The target is the TRAM domain of tRNA-2-methylthio-N(6)-dimethylallyladenosine synthase from Nostoc punctiforme.

Target sequence: QRYFGRIEEVLVEDQNPKDQTQVMGRTDGNRLTFFSGDIKELKGQLVKVKITEVRPFSLTGQPVE

Starting minibinder sequence: SRLEELIERYKKIIKYIKNPEVGEEAEAMLLQLMLAAGDYERGIKLRPNIEAIQAMIDYLRLYAGDPAAREAQNILIEIKELFEEALRRQ

Computed backbone of the complex, before any changes:
Amino acid sequence: QRYFGRIEEVLVEDQNPKDQTQVMGRTDGNRLTFFSGDIKELKGQLVKVKITEVRPFSLTGQPVE
Amino acid sequence: SRLEELIERYKKIIKYIKNPEVGEEAEAMLLQLMLAAGDYERGIKLRPNIEAIQAMIDYLRLYAGDPAAREAQNILIEIKELFEEALRRQ
């Protein structure tokens, strides 16, 4: 649970193919992270994300800006 | 490429994993693999999460009674080897 409640910077890379309301990318620690957003607006951007759910192989959060 | 072929086989087999929680985590691993493979296609620094791939291999071993989980594990072992070789050349 190192990540729960932390703010991580996520490089946005693609839309989540399983949930088109979310984008996905990797943190500096190379962790897959999802949050609400539109890939057309966010692709290639570094977004600060507060982590609200930790799963063994992914993180989910909310953008803080 | 061999990496793309293995990822496509992984994508197909994980849909048959019986335990839905295991299937859900296997799908998260698929997305990680696709992002890492994208680095390779773009010719940028490869960033596979080797630790996570190994952790998924270990996790799938716990469900080896399910042939789909066993096949997914075997594919990930090969994918890990390919990423490890690519990292050594980088």

All structures here are predicted, and the binding outcomes are computed from their interfaces rather than measured.

## Variant 1: position 25

Changing E to W at position 25, in the binder's second helix, is a predicted setback. The glutamate rests against target P56 and F57 and hydrogen bonds to the F57 backbone. Tryptophan keeps the packing but loses the bond, suggesting that extra bulk cannot replace this polar contact, although binder R47 also changes partners. The starting design is retained.

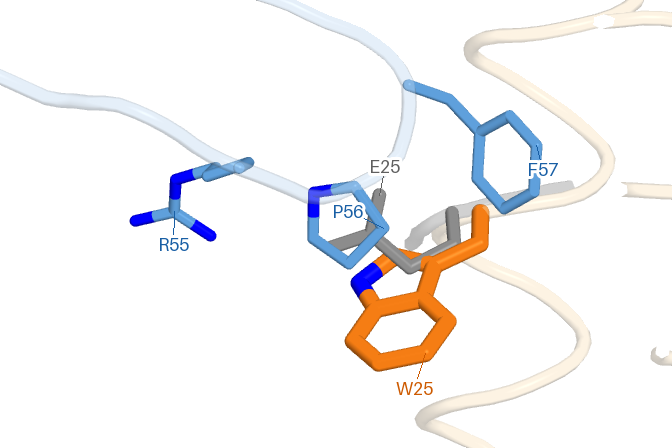
E to W at position 25, with the old side chain gray, the new one orange and target R55, P56 and F57 blue. Only one of the repeated predictions is pictured each time, with dashes for its possible hydrogen bonds; a bond that most other predictions lack is treated as absent in the text.

## Variant 2: positions 39 and 48

With D to Q at position 39 and P to V at position 48, predicted binding slightly trails that of the starting design. In helix 2, glutamine reduces a salt bridge with target R26 to a hydrogen bond, while removing a negative charge near target E13. Valine, in helix 3, only grazes target R26 and N30. The lost bridge may be responsible, but neither change is isolated, and neither is kept.

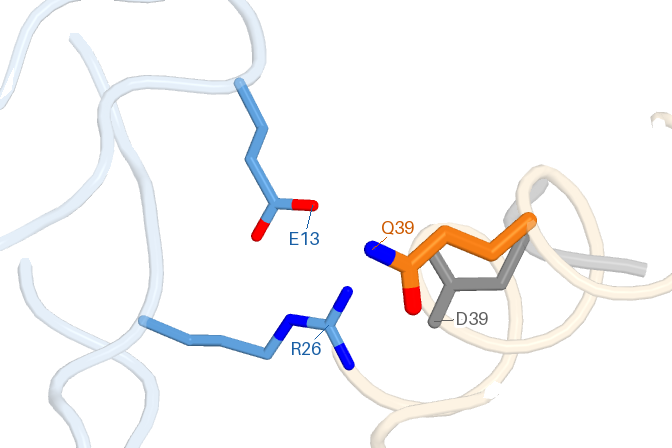
D to Q at position 39, beside target E13 and R26.

## Variant 3: positions 36 and 59

As far as modelled binding goes, A to E at position 36 with Y to I at position 59 is detrimental. The glutamate, in helix 2, gains a hydrogen bond to target N30, and isoleucine, in helix 3, still meets target F57. However, binder Q32 shifts from the backbone of target F57 to that of N30 and L32, and binder R47 loses a bond to target R26. This rearrangement may outweigh the gain, and both changes are dropped.

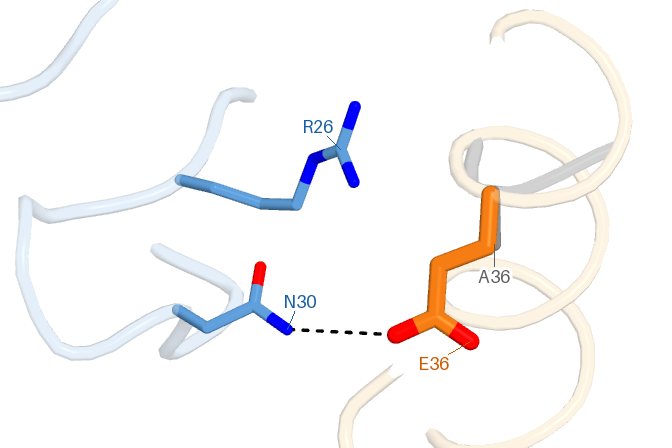
A to E at position 36, near target R26 and N30.

## Variant 4: positions 52 and 55

Together, A to Q at position 52 and A to K at position 55 give a large predicted improvement. Both sit in helix 3. Where A52 scarcely reaches target F57, glutamine lies against target R31 and F57 and hydrogen bonds to the P56 backbone. Lysine preserves the contact of binder A55 with target F57 and also bonds to the P56 backbone. The longer side chains apparently span a gap that alanine leaves open, and both are carried forward.

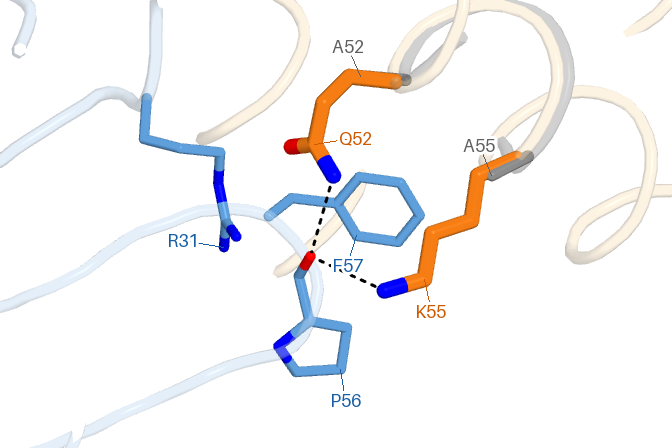
A to Q at position 52 and A to K at position 55, with target R31, P56 and F57.

## Variant 5: position 52

After reverting Q to A at position 52, computed binding falls far behind that of the best design so far. The position loses its contact with target R31, its bond to P56 and most of its packing against F57. Because binder K55 remains, this comparison isolates a major contribution from the glutamine, which stays. Whether the lysine also helps is unresolved.

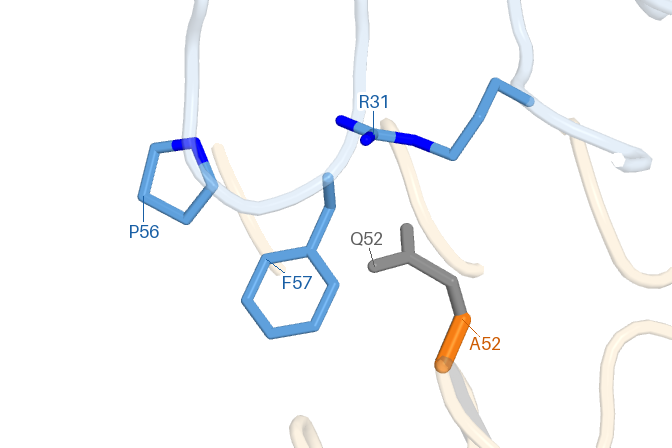
Q to A at position 52, facing target R31, P56 and F57.

## Variant 6: a charge at position 52

For predicted binding, Q to D at position 52 is harmful. Aspartate still touches target F57, but loses target R31 and the bond to P56, while binder Y59 comes away from F57. Aspartate is shorter than glutamine and cannot donate a hydrogen bond to a backbone carbonyl, which plausibly explains the decline. Glutamine is retained.

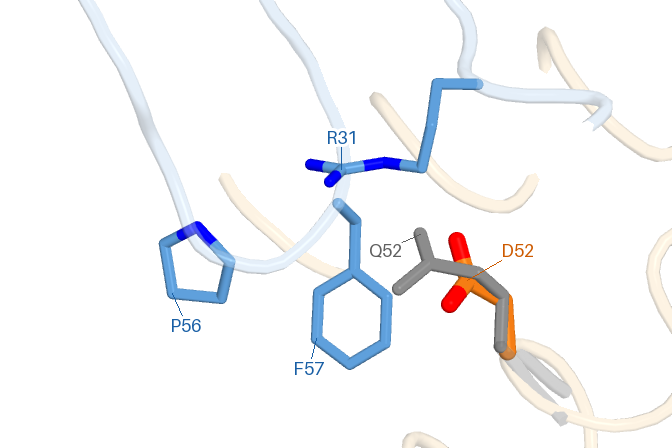
Q to D at position 52, alongside target R31, P56 and F57.

## Variant 7: position 48

The change of P to Q at position 48 amounts to a predicted improvement. Proline only brushes target N30, whereas glutamine packs against it and hydrogen bonds to the backbone of target D28. Binder Q32 and K45 also gain bonds to target N30, although Q32 gives up its bond to target F57. The benefit may therefore reflect a wider adjustment of the pose as well as the new side chain. The change is adopted.

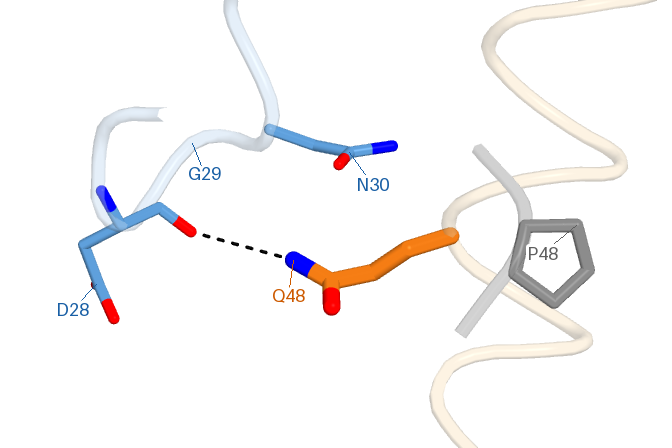
P to Q at position 48, with the old binder laid onto the new pose beside target D28, G29 and N30.

## Variant 8: position 56

With M to L at position 56, modelled binding trails that of the best design so far. Either residue contacts target F57 from helix 3, but with leucine, binder M29 loses that ring and binder E27 loses its salt bridge to target K18. Flexible, unbranched methionine may fit the cluster around F57 better than branched leucine, and it stays.

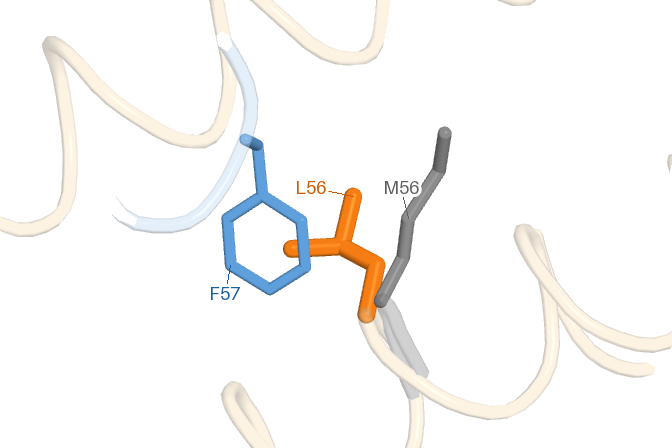
M to L at position 56, against target F57.

## Variant 9: position 31

In terms of expected binding, L to F at position 31 is neutral. Leucine, in helix 2, already covers a hydrophobic patch formed by target P17, M24 and F34. Phenylalanine covers the same residues and reaches target K18, but the added bulk seems to offer no net advantage. Leucine is kept.

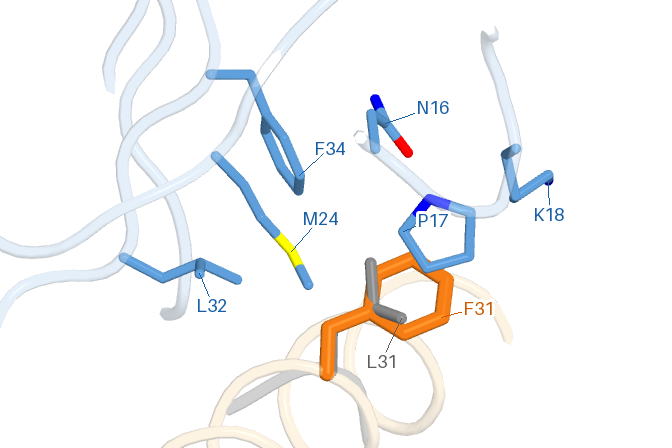
L to F at position 31, among target P17, K18, M24 and F34.

## Variant 10: a hydroxyl at position 48

The prediction for Q to S at position 48 is a neutral change. Serine gives up the bond to the backbone of target D28, but bonds to target N30 through both its side chain and its backbone. Binder Q32 and Q52 also gain bonds to N30, while binder K45 loses one. These exchanges appear to balance, and glutamine remains.

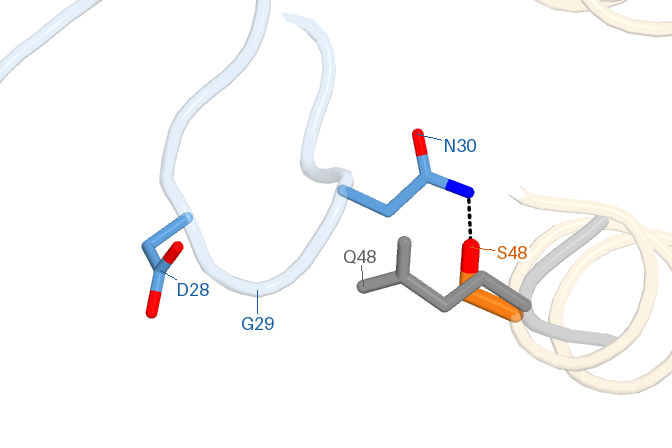
Q to S at position 48, beside target D28, G29 and N30.

## Variant 11: position 45

With K to S at position 45, in a binder loop, predicted binding resembles that of the best design so far. Lysine hydrogen bonds to target N30 but brings a positive charge close to target R26. Serine makes no lasting contact, so the lost bond and the relieved repulsion may cancel. The change is not kept.

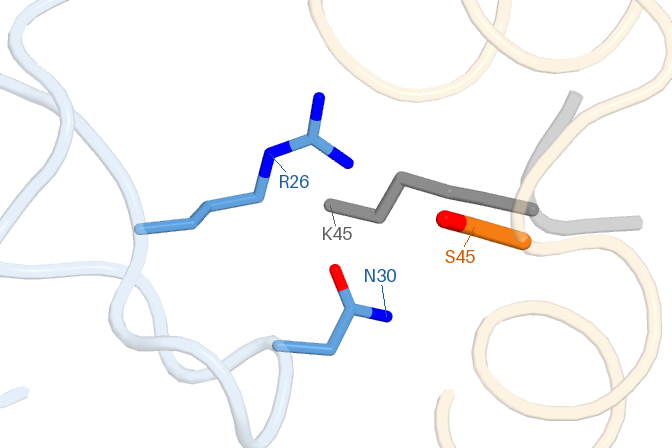
K to S at position 45, near target R26 and N30.

## Variant 12: positions 8 and 48

As far as computed binding goes, E to D at position 8 with Q to D at position 48 is neutral. Position 8, in helix 1, has no stable target contact with either residue. Aspartate at 48 loses the bond to target D28, but stays against target N30 and bonds to it through the binder backbone, which may compensate. Neither change is adopted.

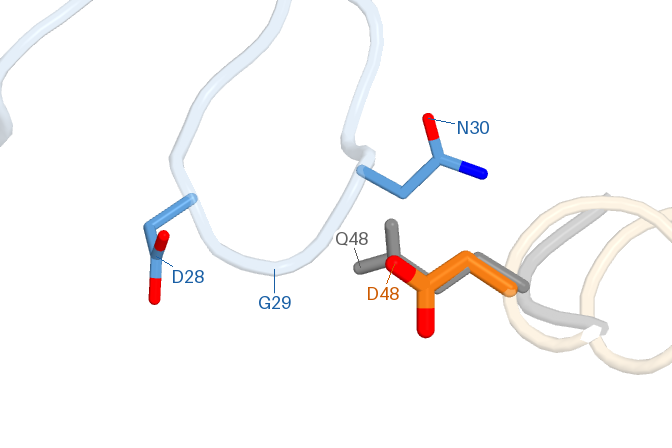
Q to D at position 48, with target D28, G29 and N30.

## Variant 13: positions 70 and 82

Pairing R to K at position 70 with L to V at position 82 makes little predicted difference. Both are conservative changes in helix 4, without persistent target contact before or after. Binder Q48 loses its packing against target N30 at no evident cost, and the pair is set aside.

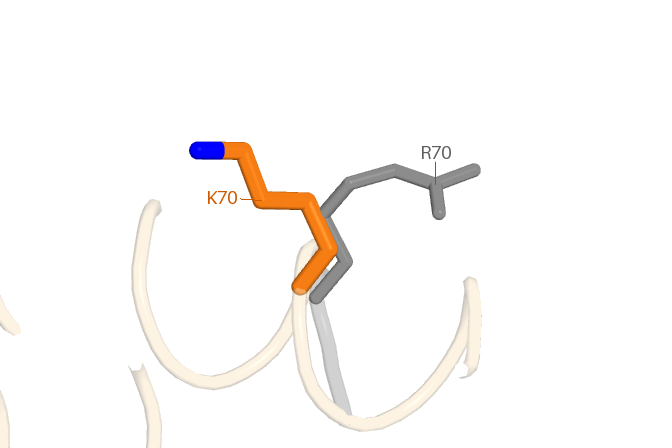
R to K at position 70, with no target residue close enough to draw.

## Variant 14: position 59

After Y to W at position 59, modelled binding is similar to that of the best design so far. Both aromatic side chains lie against target P56 and F57. The larger ring finds no new partner, which suggests that tyrosine already supplies the useful surface. Tyrosine stays.

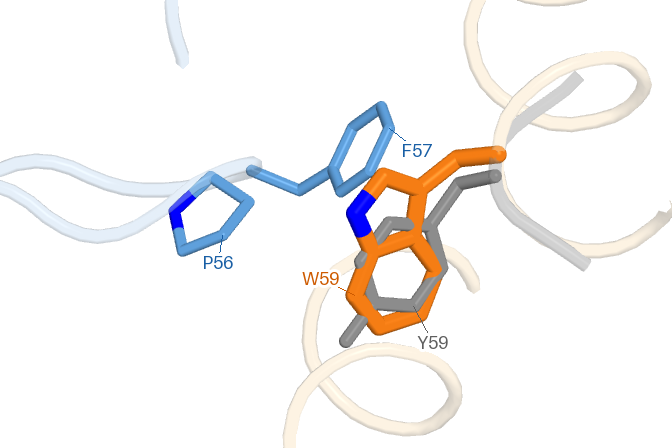
Y to W at position 59, against target P56 and F57.

## Variant 15: positions 8 and 64

For predicted binding, E to D at position 8 with A to E at position 64 is neutral. Neither the helix 1 site nor the loop site engages the target consistently, before or after. The salt bridge from binder E25 to target R55 disappears, as does packing between binder L35 and target M24, hinting that these particular contacts are dispensable. Neither change is retained.

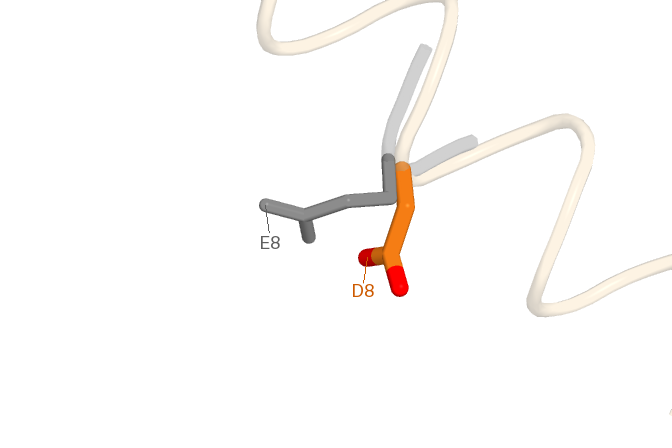
E to D at position 8, with no target residue within drawing range.

## Variant 16: positions 40 and 48

The computed result for Y to F at position 40 with Q to D at position 48 is a neutral change. Neither ring at position 40, in helix 2, holds a target contact. Aspartate again trades the bond to target D28 for one from its own backbone to target N30, this time without the packing. Position 48 seems tolerant of different polar residues, and the design is left as it is.

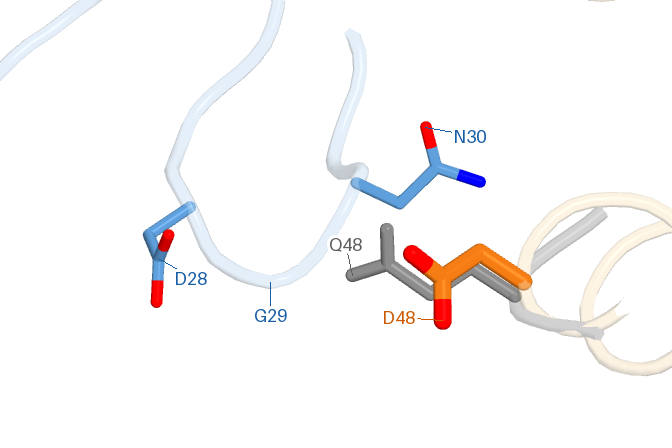
Q to D at position 48, next to target D28, G29 and N30.

## Variant 17: position 32

With Q to F at position 32, in helix 2, predicted binding surpasses that of the best design so far. Glutamine hydrogen bonds to the backbone of target N30 and L32, whereas phenylalanine packs against target R26 and N30. An aromatic face suits the flat groups of arginine and asparagine, which may more than repay the lost bonds. Binder N49 also gains a bond to target R26, and binder Q48 exchanges its bond to target D28 for one to N30. The change is carried forward.

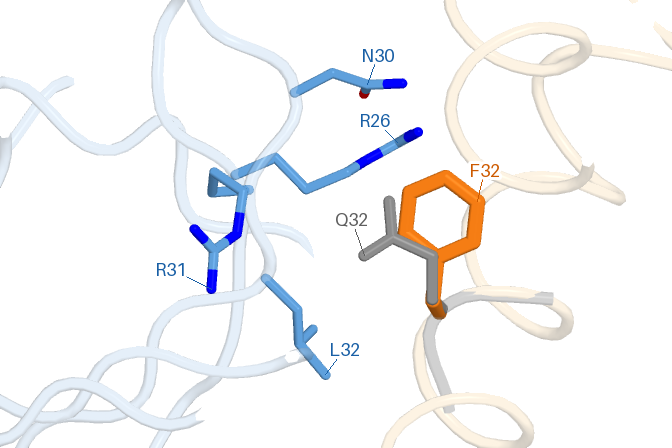
Q to F at position 32, among target R26, N30, R31 and L32.

## Variant 18: position 73

As far as expected binding goes, Q to M at position 73 is neutral. Neither side chain at this helix 4 site makes a sustained target contact, and the contacts elsewhere are unchanged, consistent with a position outside the interface. Glutamine is kept.

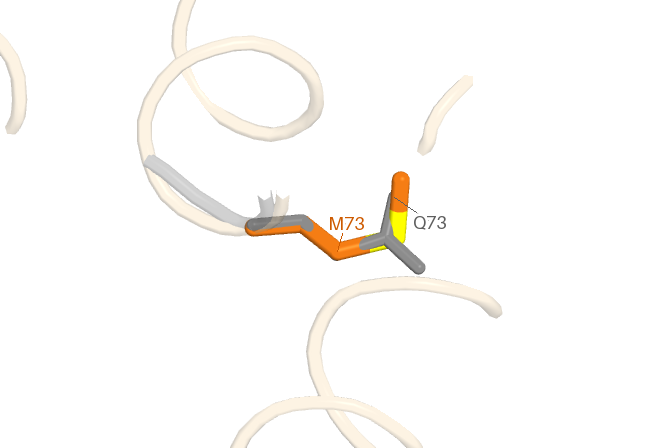
Q to M at position 73, with no target residue near enough to show.

## Variant 19: a larger ring at position 32

Changing F to W at position 32 is predicted to have little effect. Tryptophan preserves the packing against target R26 and N30, reaches target L32 and bonds to the N30 backbone. Losses elsewhere may offset these gains: binder N49 releases target R26, and binder E25 loses its salt bridge to target R55 and its packing against F57. Phenylalanine remains.

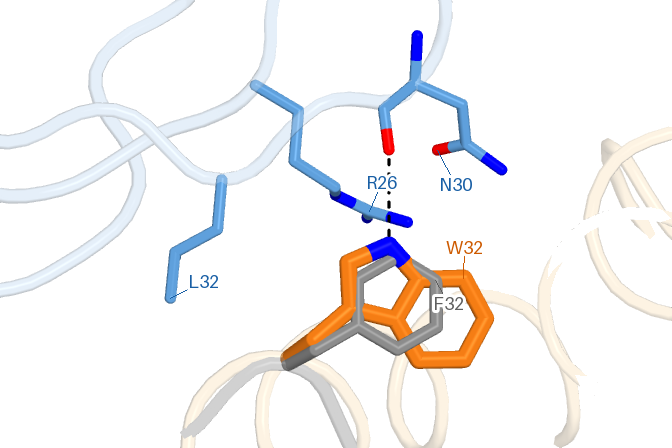
F to W at position 32, beside target R26, N30 and L32.

## The resulting design

The best design overall is variant 17: SRLEELIERYKKIIKYIKNPEVGEEAEAMLLFLMLAAGDYERGIKLRQNIEQIQKMIDYLRLYAGDPAAREAQNILIEIKELFEEALRRQ

It combines Q to F at position 32, P to Q at position 48, A to Q at position 52 and A to K at position 55. Its predicted binding is far better than that of the starting design, and its interface is modelled with confidence.

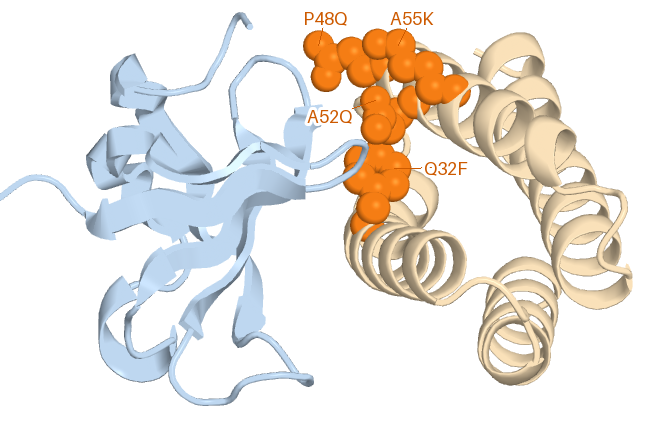
The final complex, with the target pale blue, the binder pale orange and side chains that differ from the start as orange spheres.

## What the predictions favor

The predictions favor a binder whose second and third helices surround target F57 with A28, M29, M56 and an aromatic residue at 59, while polar side chains reach the nearby target backbone. Binder E25 makes such a bond, as does Q52 when introduced. Glutamine at 52 has the strongest support of any single residue, although neither it nor binder K55 shows a steady contact in the final model, so that structure does not explain its value.

Around target R26 and N30, the predictions favor an aromatic residue at binder position 32 and a polar one at 48, where glutamine, serine and aspartate perform similarly. Binder D39 supplies a salt bridge to target R26 that is probably worth preserving. Hydrophobic side chains at binder positions 31 and 35 cover the surface around target M24, with either leucine or phenylalanine serving at 31.

The changes to avoid in the binder are tryptophan at 25, alanine or aspartate at 52 and leucine at 56. Glutamate at 36 with isoleucine at 59 is disfavored as a pair, as, slightly, is glutamine at 39 with valine at 48. Enlarging rings that already meet the target, or making the tested changes away from the interface, brings no predicted gain.